The surface this nanobody covers on its target, a bacterial CopY family transcriptional regulator, has two parts. One is a helical face bearing two arginines, small hydroxyl side chains and a few aliphatic ones. Beside it, two strands and their connecting loop present a phenylalanine and a tyrosine.

Target sequence: MSSKYLSKREQQIMEVVYRLGEVTALQVTEALPGNATNSTVRTLLRILEEKGQLTHKTVDGKFVYQAAHAPDREGKSALGKVVDTFFKGSVSQTVAALLDDQDQLNPDEIAELERLIAKAKQEGR

Starting nanobody: QVQLQESGGGLVQAGGSLRLSCAASGSFSSSFDMGWYRQAPGKQRELVAVISGDDAAYADSVKGRFTISRDNAKNTVYLQMDSLRPEDTAVYYCNAVDWDDGVNEYWGQGTQVTVSS

Backbone model:
């Protein structure tokens, strides 16, 4: 009855890692709902690493965890399929559709999009 | 500067039980996280169980059969192994980690557990 939701904390930890990119155990603890403790999170992070879901590095004397599979790689594959299937492989048509469908991008997001386009022009011409 | 010494290994028939002990000495603290790993012949070392404070987690292969615990007064961590199977045959290693400095990871010398069918 509850097998999927009994592993909910492991899924919640992975969601936090994907959202934040690189995390300490304390950052995960603060992001989880409920009564999770830092010690519980530390044990689960080691288990998730053993399962191949996470890797860690040491930054300033603290373990910092990240997803073992690059999120941008898997996201790029899924996005590529959407672009190919629905927009005939056209990145510009895909971006145009996103912009038409969302009239209220915040100013920070618009600035970041401009920055990314500028960077791509400098690197990929 | 932490020394870990495992004991309690041996030969046991399938379905039997063993309790491993790992005594810590030196600059050990109850704030260290403790764990048990194992390495079967020809295989990579794998995590069995970890404990941080009183919170424990287990590899799926041993969950429900193995219990990790610690006695801070004795600076000792235990692994109670019940319902042993031949695939549990391995050298079992004690591990201690100081999370405030990830380069301070310590290992014991290992104790052999052999489960006969």
């Amino acid at each position: 009855m509850s097998s999927k939701y009994l592993s909910k904390r492991e899924q919640q930890i992975m969601e936090v890692v994907y959202r934040l990119g690189e995390v300490t155990a304390l950052q995960v603890t603060e992001a989880l709902p409920g009564n999770a403790t830092n010690s519980t999170v530390r044990t689960l992070l080691r288990i998730l690493e053993e399962k191949g879901q996470l890797t860690h590095k040491t930054v300033d004397g603290k373990f910092v965890y990240q997803a073992a599979h690059a999120p941008d790689r898997e996201g790029k594959s899924a996005l590529g399929k959407v672009v190919d299937t629905f927009f005939k492989g056209s990145v510009s048509q895909t971006v145009a559709a996103l912009l038409d469908d969302q009239d209220q991008l915040n100013p920070d997001e618009i600035a970041e999009l401009e920055r990314l386009i500028a960077k791509a022009k400098q690197e990929g011409r | 500067q932490v020394q870990l010494q495992e004991s309690g290994g041996g030969l046991v028939q399938a379905g039997g039980s063993l309790r491993l002990s790992c005594a810590a000495s030196g600059s050990f603290s109850s704030s260290f996280d403790m764990g048990w790993y194992r390495q079967a012949p020809g295989k990579q070392r794998e995590l069995v169980a970890v404990i941080s404070g009183d919170d424990a987690a287990y590899a799926d292969s041993v969950k429900g059969r193995f219990t990790i615990s610690r006695d801070n007064a004795k600076n000792t961590v235990y692994l109670q192994m019940d319902s042993l199977r031949p695939e549990d045959t391995a050298v079992y290693y004690c591990n201690a980690v100081d999370w405030d400095d990830g380069v301070n990871e310590y290992w014991g010398q290992g104790t052999q557990v052999t489960v006969s069918s």

Numbering runs sequentially along each chain, without an antibody scheme. At the start, the binder's Asp33 and Ser52 engage target Arg42, its Tyr37 and Asn95 hydrogen-bond to target Arg46, and its Val97 and Trp99 rest against target Phe63. Each design is made from, and compared with, the best one so far, called the parent. All structures and outcomes here are computed, with each verdict resting on how a model rates the predicted interface and not on an experiment.

The first design, A57T/V97D/W99E/D100S, is expected to be a far weaker binder than the starting sequence. In the parent, Ala57 of CDR2 touches target Ile47, while in CDR3 Val97 and Trp99 cover target Phe63, Trp99 also meets Arg42, and Asp100 has no steady partner. The variant cannot be placed reliably. Putting two carboxylates against an aromatic ring is a plausible cause, though no edit is isolated.

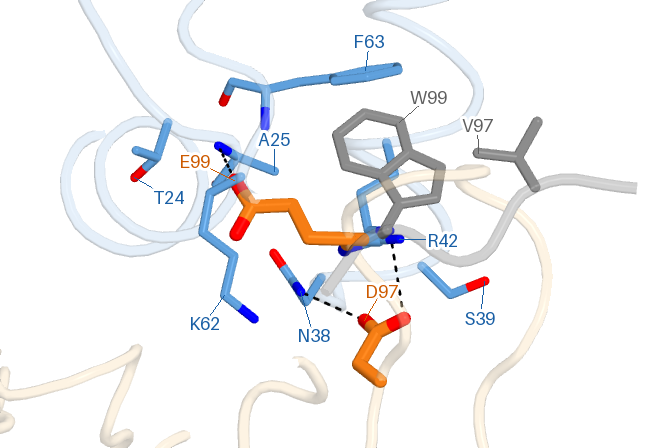
W99E and V97D near target Ala25, Arg42 and Phe63, with old side chains in gray, new ones in orange and target residues in blue. Here and below, any dashes link polar atoms that lie close in one sampled model; a bond that most other predictions lack is treated as absent in the text.

With S52R/V97I/D100Y/D101Y, predicted binding is weaker. Ser52 in CDR2 normally sits against target Ser39 and hydrogen-bonds to Arg42, so an arginine here may bring both crowding and charge repulsion. Isoleucine enlarges the side chain facing target Phe63, and the tyrosines replace CDR3 aspartates that lack steady contacts. No dependable pose emerges to distinguish these effects.

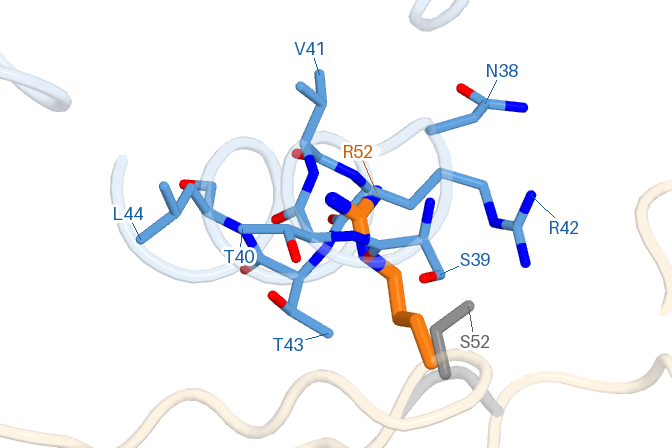
S52R laid onto the parent's pose, among target residues including Ser39, Arg42 and Thr43.

The single CDR3 edit N95E leaves predicted binding about the same. The hydrogen bond to target Arg46 becomes a salt bridge, and binder Glu105 gains contact with target Phe63. The cost of stripping water from a carboxylate may offset the new attraction. The starting sequence remains the parent.

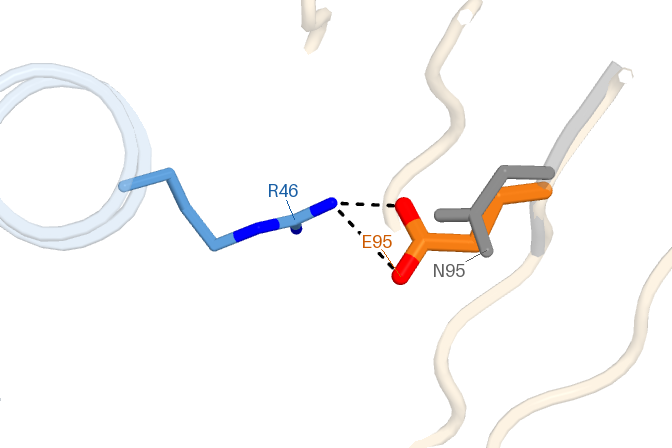
N95E beside target Arg46.

S52A is predicted to be harmless, though no gain, and is not kept. Alanine still rests on target Ser39 but cannot hydrogen-bond to Arg42. The serine hydroxyl therefore seems dispensable, perhaps because that arginine has other partners on the binder.

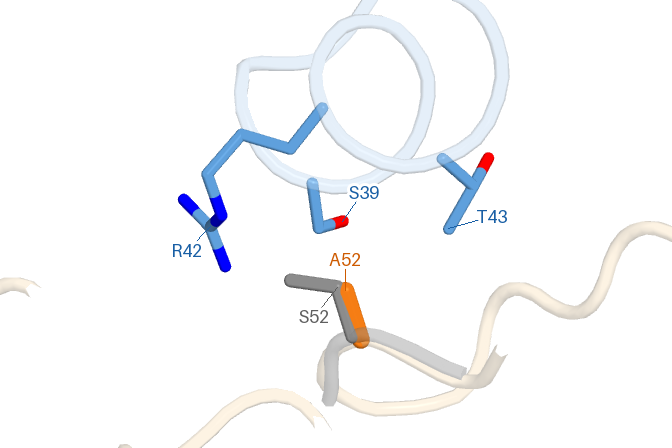
S52A with target Ser39, Arg42 and Thr43.

Under S52N/D54E, both in CDR2, the modelled interface deteriorates sharply. Asp54 has no steady target contact in the parent, whereas Ser52 lies right against target Ser39 and Arg42. Since alanine is tolerated, asparagine's extra bulk is a likelier problem than the missing hydroxyl. The variant's placement is uncertain, however, and D54E may contribute.

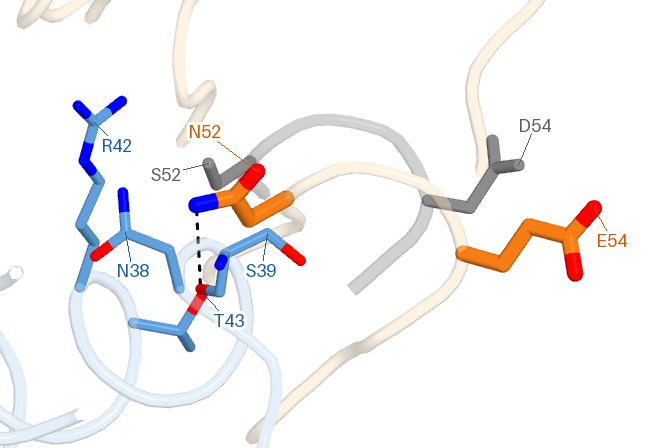
S52N and D54E near target Asn38, Ser39, Arg42 and Thr43.

D33S/S52T is predicted to diminish binding. Serine at CDR1 position 33 gives up the charge that pairs with target Arg42, and threonine adds a branch next to the same arginine. Either could unsettle this patch, and the model finds no convincing arrangement for the complex.

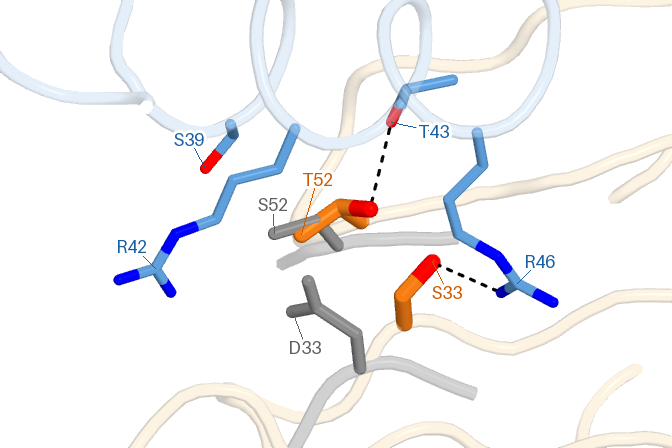
D33S and S52T with target Ser39, Arg42, Thr43 and Arg46.

With D54E/D55Q/D101Y/G102E, predicted binding is stronger. In CDR2, Asp55 hydrogen-bonds to target Ser39 and Thr40; its replacement Gln55 lies against both and keeps the bond to Thr40, while binder Ser52 picks up one to Ser39. A longer, neutral amide may cover these small polar residues better. Glu54 has no steady partner, and Tyr101 and Glu102 in CDR3 only graze target Gly61. The credit cannot be divided, and all four edits pass into the new parent.

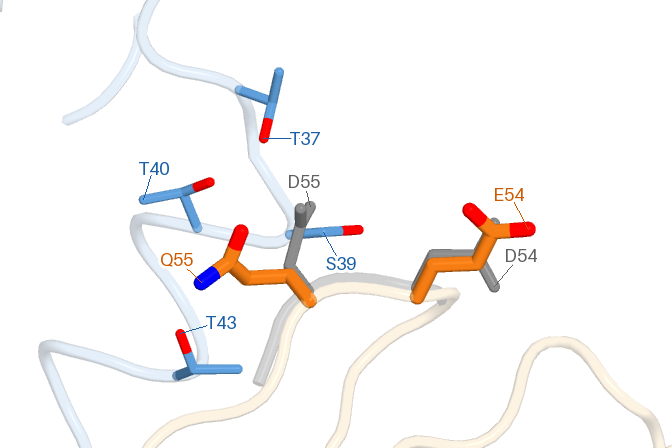
D55Q and D54E near target Thr37, Ser39, Thr40 and Thr43.

A59Y/V103L is expected to be a weaker binder than this parent and is set aside. In CDR2, Ala59 hardly reaches target Ile47, while Tyr59 extends to Glu50 and Lys51. In CDR3, Val103 nestles against target Gly61, Lys62 and Phe63, with a backbone-to-backbone hydrogen bond to Gly61. Leucine adds contact with target Thr58 but loses that bond, suggesting that wider contact may not repay a poorer backbone fit.

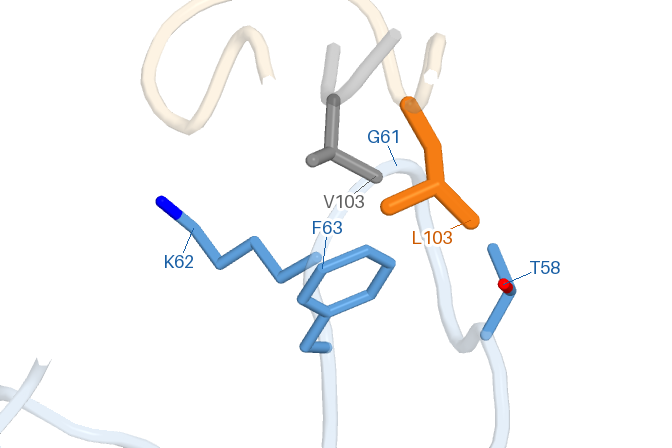
V103L against target Thr58, Gly61, Lys62 and Phe63.

The pair G53N/D98N is predicted to be helpful, and both edits are carried forward. Position 53 in CDR2 only brushes target Ser39 before and after, and position 98 in CDR3 has no steady contact in either form, so the contacts do not explain the gain. Replacing a flexible glycine or removing a charge might alter the shapes the loops prefer.

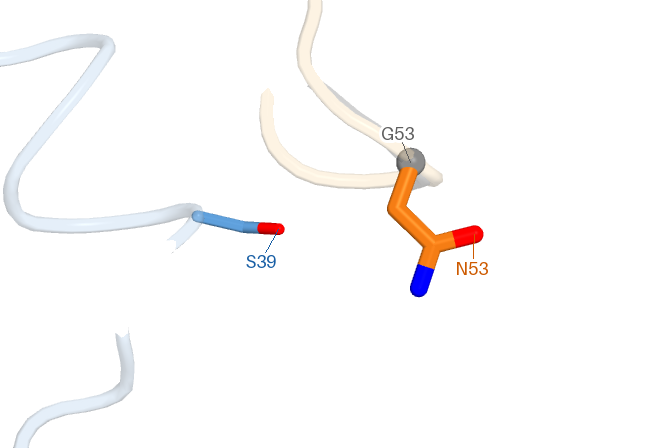
G53N next to target Ser39.

Made again on the updated parent, S52A has essentially no effect on predicted binding. This time it removes hydrogen bonds to both target Ser39 and Arg42, while retaining the packing against Ser39. Neighbours may compensate, as binder Asn53 now bonds to Ser39 and binder Asp33 settles against Arg42. The parent keeps its serine.

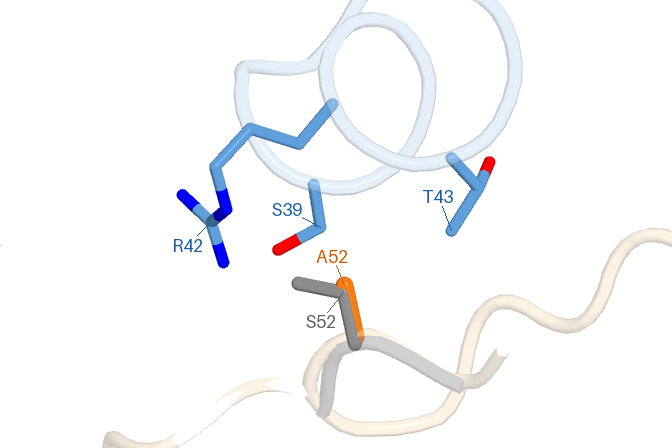
S52A in the updated parent, with target Ser39, Arg42 and Thr43.

Y58I/N95L makes predicted binding much weaker. CDR2 position 58 skims target Ile47 with either side chain, but Leu95 cannot form asparagine's hydrogen bond to target Arg46 and scarcely meets it. The binder also shifts, and its Trp99 loses a contact the parent makes with target Tyr65. Together with the tolerance for Glu95, this suggests that Arg46 prefers a polar partner, although losing Tyr58 may matter too.

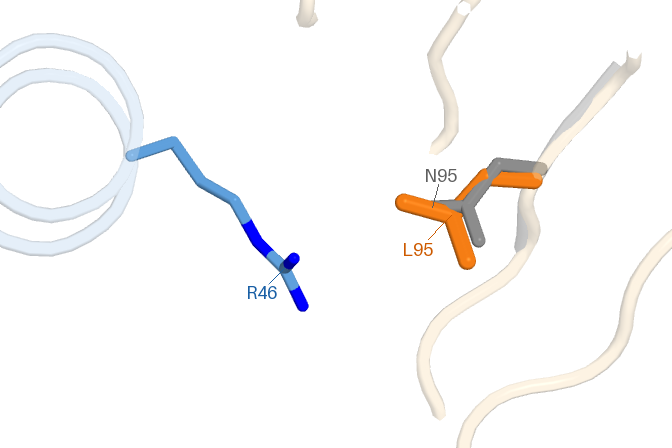
N95L beside target Arg46.

M34I/A57Y is predicted to be very harmful. Met34 in CDR1 makes only glancing contact with target Arg46, whereas the methyl group of Ala57 fits against Thr43 and Ile47 on the target helix. There may be no room for a tyrosine ring, but the variant yields no trustworthy pose, and an effect of Ile34 on the binder's own core is also possible.

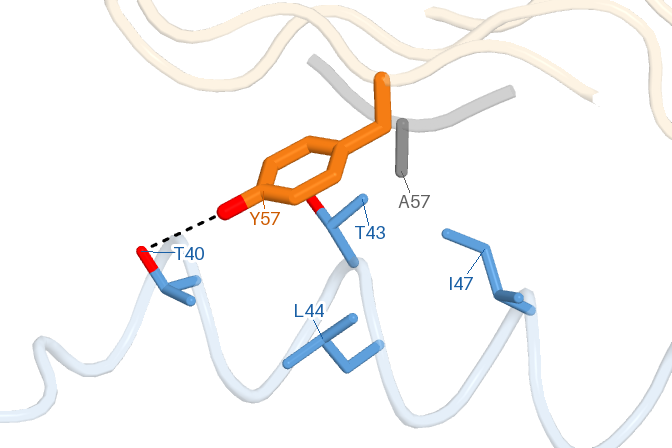
A57Y facing target Thr40, Thr43, Leu44 and Ile47.

With D33N alone, the modelled interface deteriorates greatly. Asparagine has nearly the shape of aspartate but lacks the charge for a salt bridge with target Arg42, and the binder no longer docks in a well-defined way. Because nothing else changes, this is good evidence that the model depends on a negative charge here.

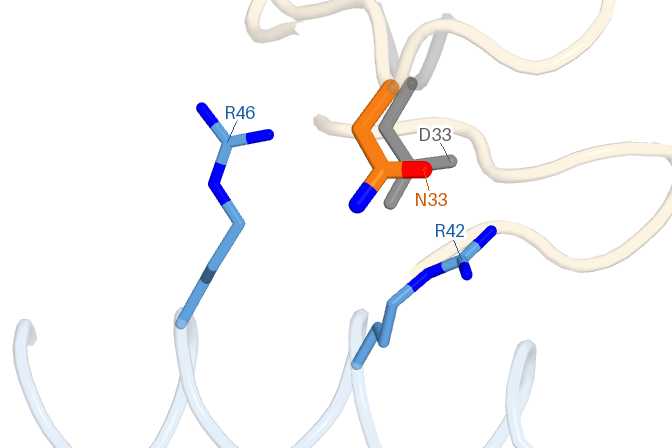
D33N laid onto the parent's pose, with target Arg42 and Arg46.

N104S, in CDR3, is predicted to boost binding and joins the parent. Neither side chain has a steady target contact, so the effect appears indirect. Binder Trp99 gains contact with target Leu45 and binder Tyr101 settles onto target Gly61, while framework Leu47 loses touch with target Ile47. The smaller residue may let CDR3 seat more closely.

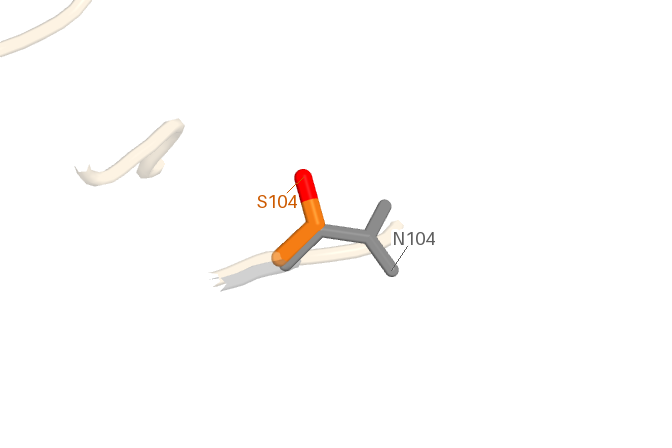
N104S, with no target residue near enough to be drawn.

D33S/V50Y is expected to be a far weaker binder. It removes the salt bridge to target Arg42 and puts a large ring in CDR2 where the compact Val50 meets target Thr43 and Arg46. No reliable complex results. Given D33N, the lost charge could be enough, so little can be concluded about Tyr50 itself.

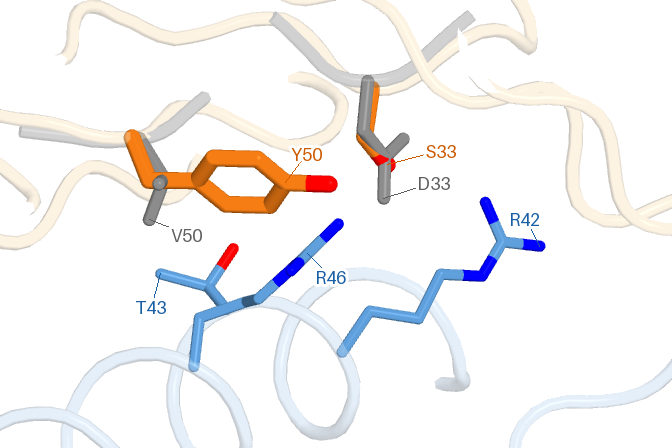
V50Y and D33S near target Arg42, Thr43 and Arg46.

For Y58A/N95V/Y101F/E102H, predicted binding is much weaker. Valine cannot hydrogen-bond to target Arg46 as Asn95 does, and alanine removes a ring lying at the edge of target Ile47. The other edits alter Tyr101, which rests on target Asp60 and Gly61, and Glu102, which also touches Gly61. The new contacts cannot be read with confidence, and since positions 58 and 95 again change together, their roles stay entangled.

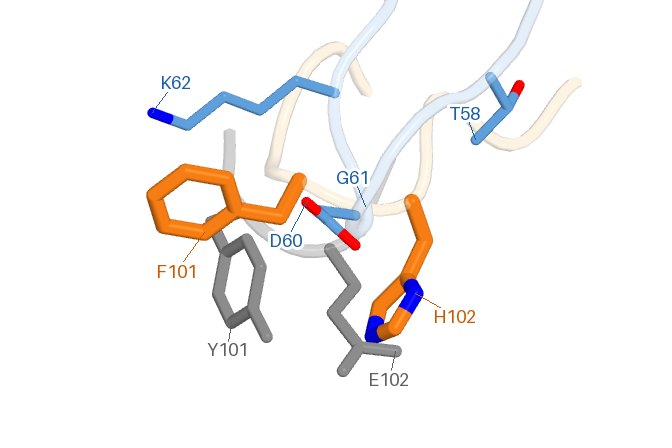
Y101F and E102H laid onto the parent's pose, by target Thr58, Asp60, Gly61 and Lys62.

Q55L/A57L/N95D/N98F is predicted to diminish binding severely. Leu55 forfeits the hydrogen bond to target Thr40, and Leu57 adds bulk against target Thr43 and Ile47. Asp95 could in principle still pair with target Arg46, while Phe98 replaces a residue that barely reaches target Phe63. Poor fit along the helix is a reasonable guess, but there is no settled pose to confirm it, and the parent stands.

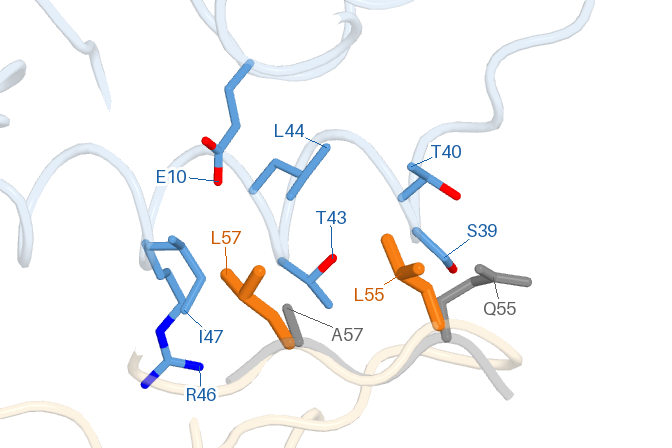
Q55L and A57L laid onto the parent's pose, near target Ser39, Thr40, Thr43 and Ile47.

The best design overall is G53N/D54E/D55Q/D98N/D101Y/G102E/N104S. Its interface is modelled with confidence, and its predicted binding is far stronger than that of the starting nanobody.

Final sequence: QVQLQESGGGLVQAGGSLRLSCAASGSFSSSFDMGWYRQAPGKQRELVAVISNEQAAYADSVKGRFTISRDNAKNTVYLQMDSLRPEDTAVYYCNAVNWDYEVSEYWGQGTQVTVSS

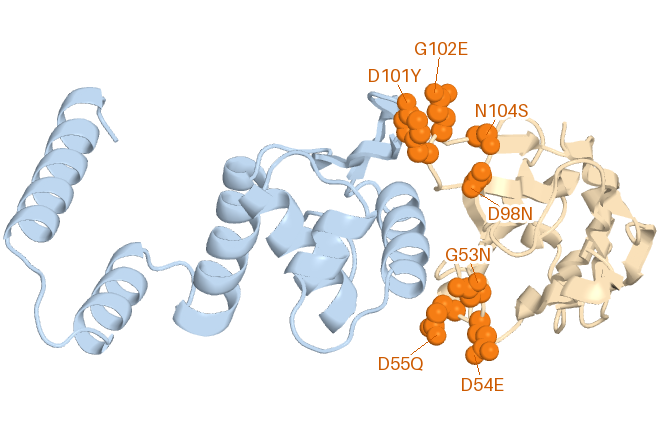
The whole final complex, with the target in pale blue, the binder in pale orange and side chains that differ from the start as orange spheres.

Against this target, the predictions favor a binder that gives both helix arginines polar partners. Target Arg42 calls for the negative charge of Asp33, the clearest single requirement. Target Arg46 takes hydrogen bonds from its pairing with Tyr37 and Asn95, and glutamate serves about equally at 95. Along the helix, the favored binder side chains are compact: Val50, serine or alanine at 52, and Ala57. The amides of Asn53 and Gln55 bond to target Ser39 and Thr40. In the framework, Leu47 lies on target Arg46 and Glu50, and Asp60 pairs with target Lys51, though no edit tests either.

On the neighbouring strands and loop, the predictions favor a hydrophobic CDR3 surface. Val97, Trp99 and Val103 gather around target Phe63, with the Val103 backbone bonded to target Gly61 and Tyr101 lying alongside. Positions with little direct contact are also worth varying, as Ser104 shows. The firmest thing to avoid is neutralizing Asp33. Designs with several edits also argue, less directly, against enlarging positions 52 and 57, making 95 nonpolar while removing Tyr58, and placing acids at 97 and 99.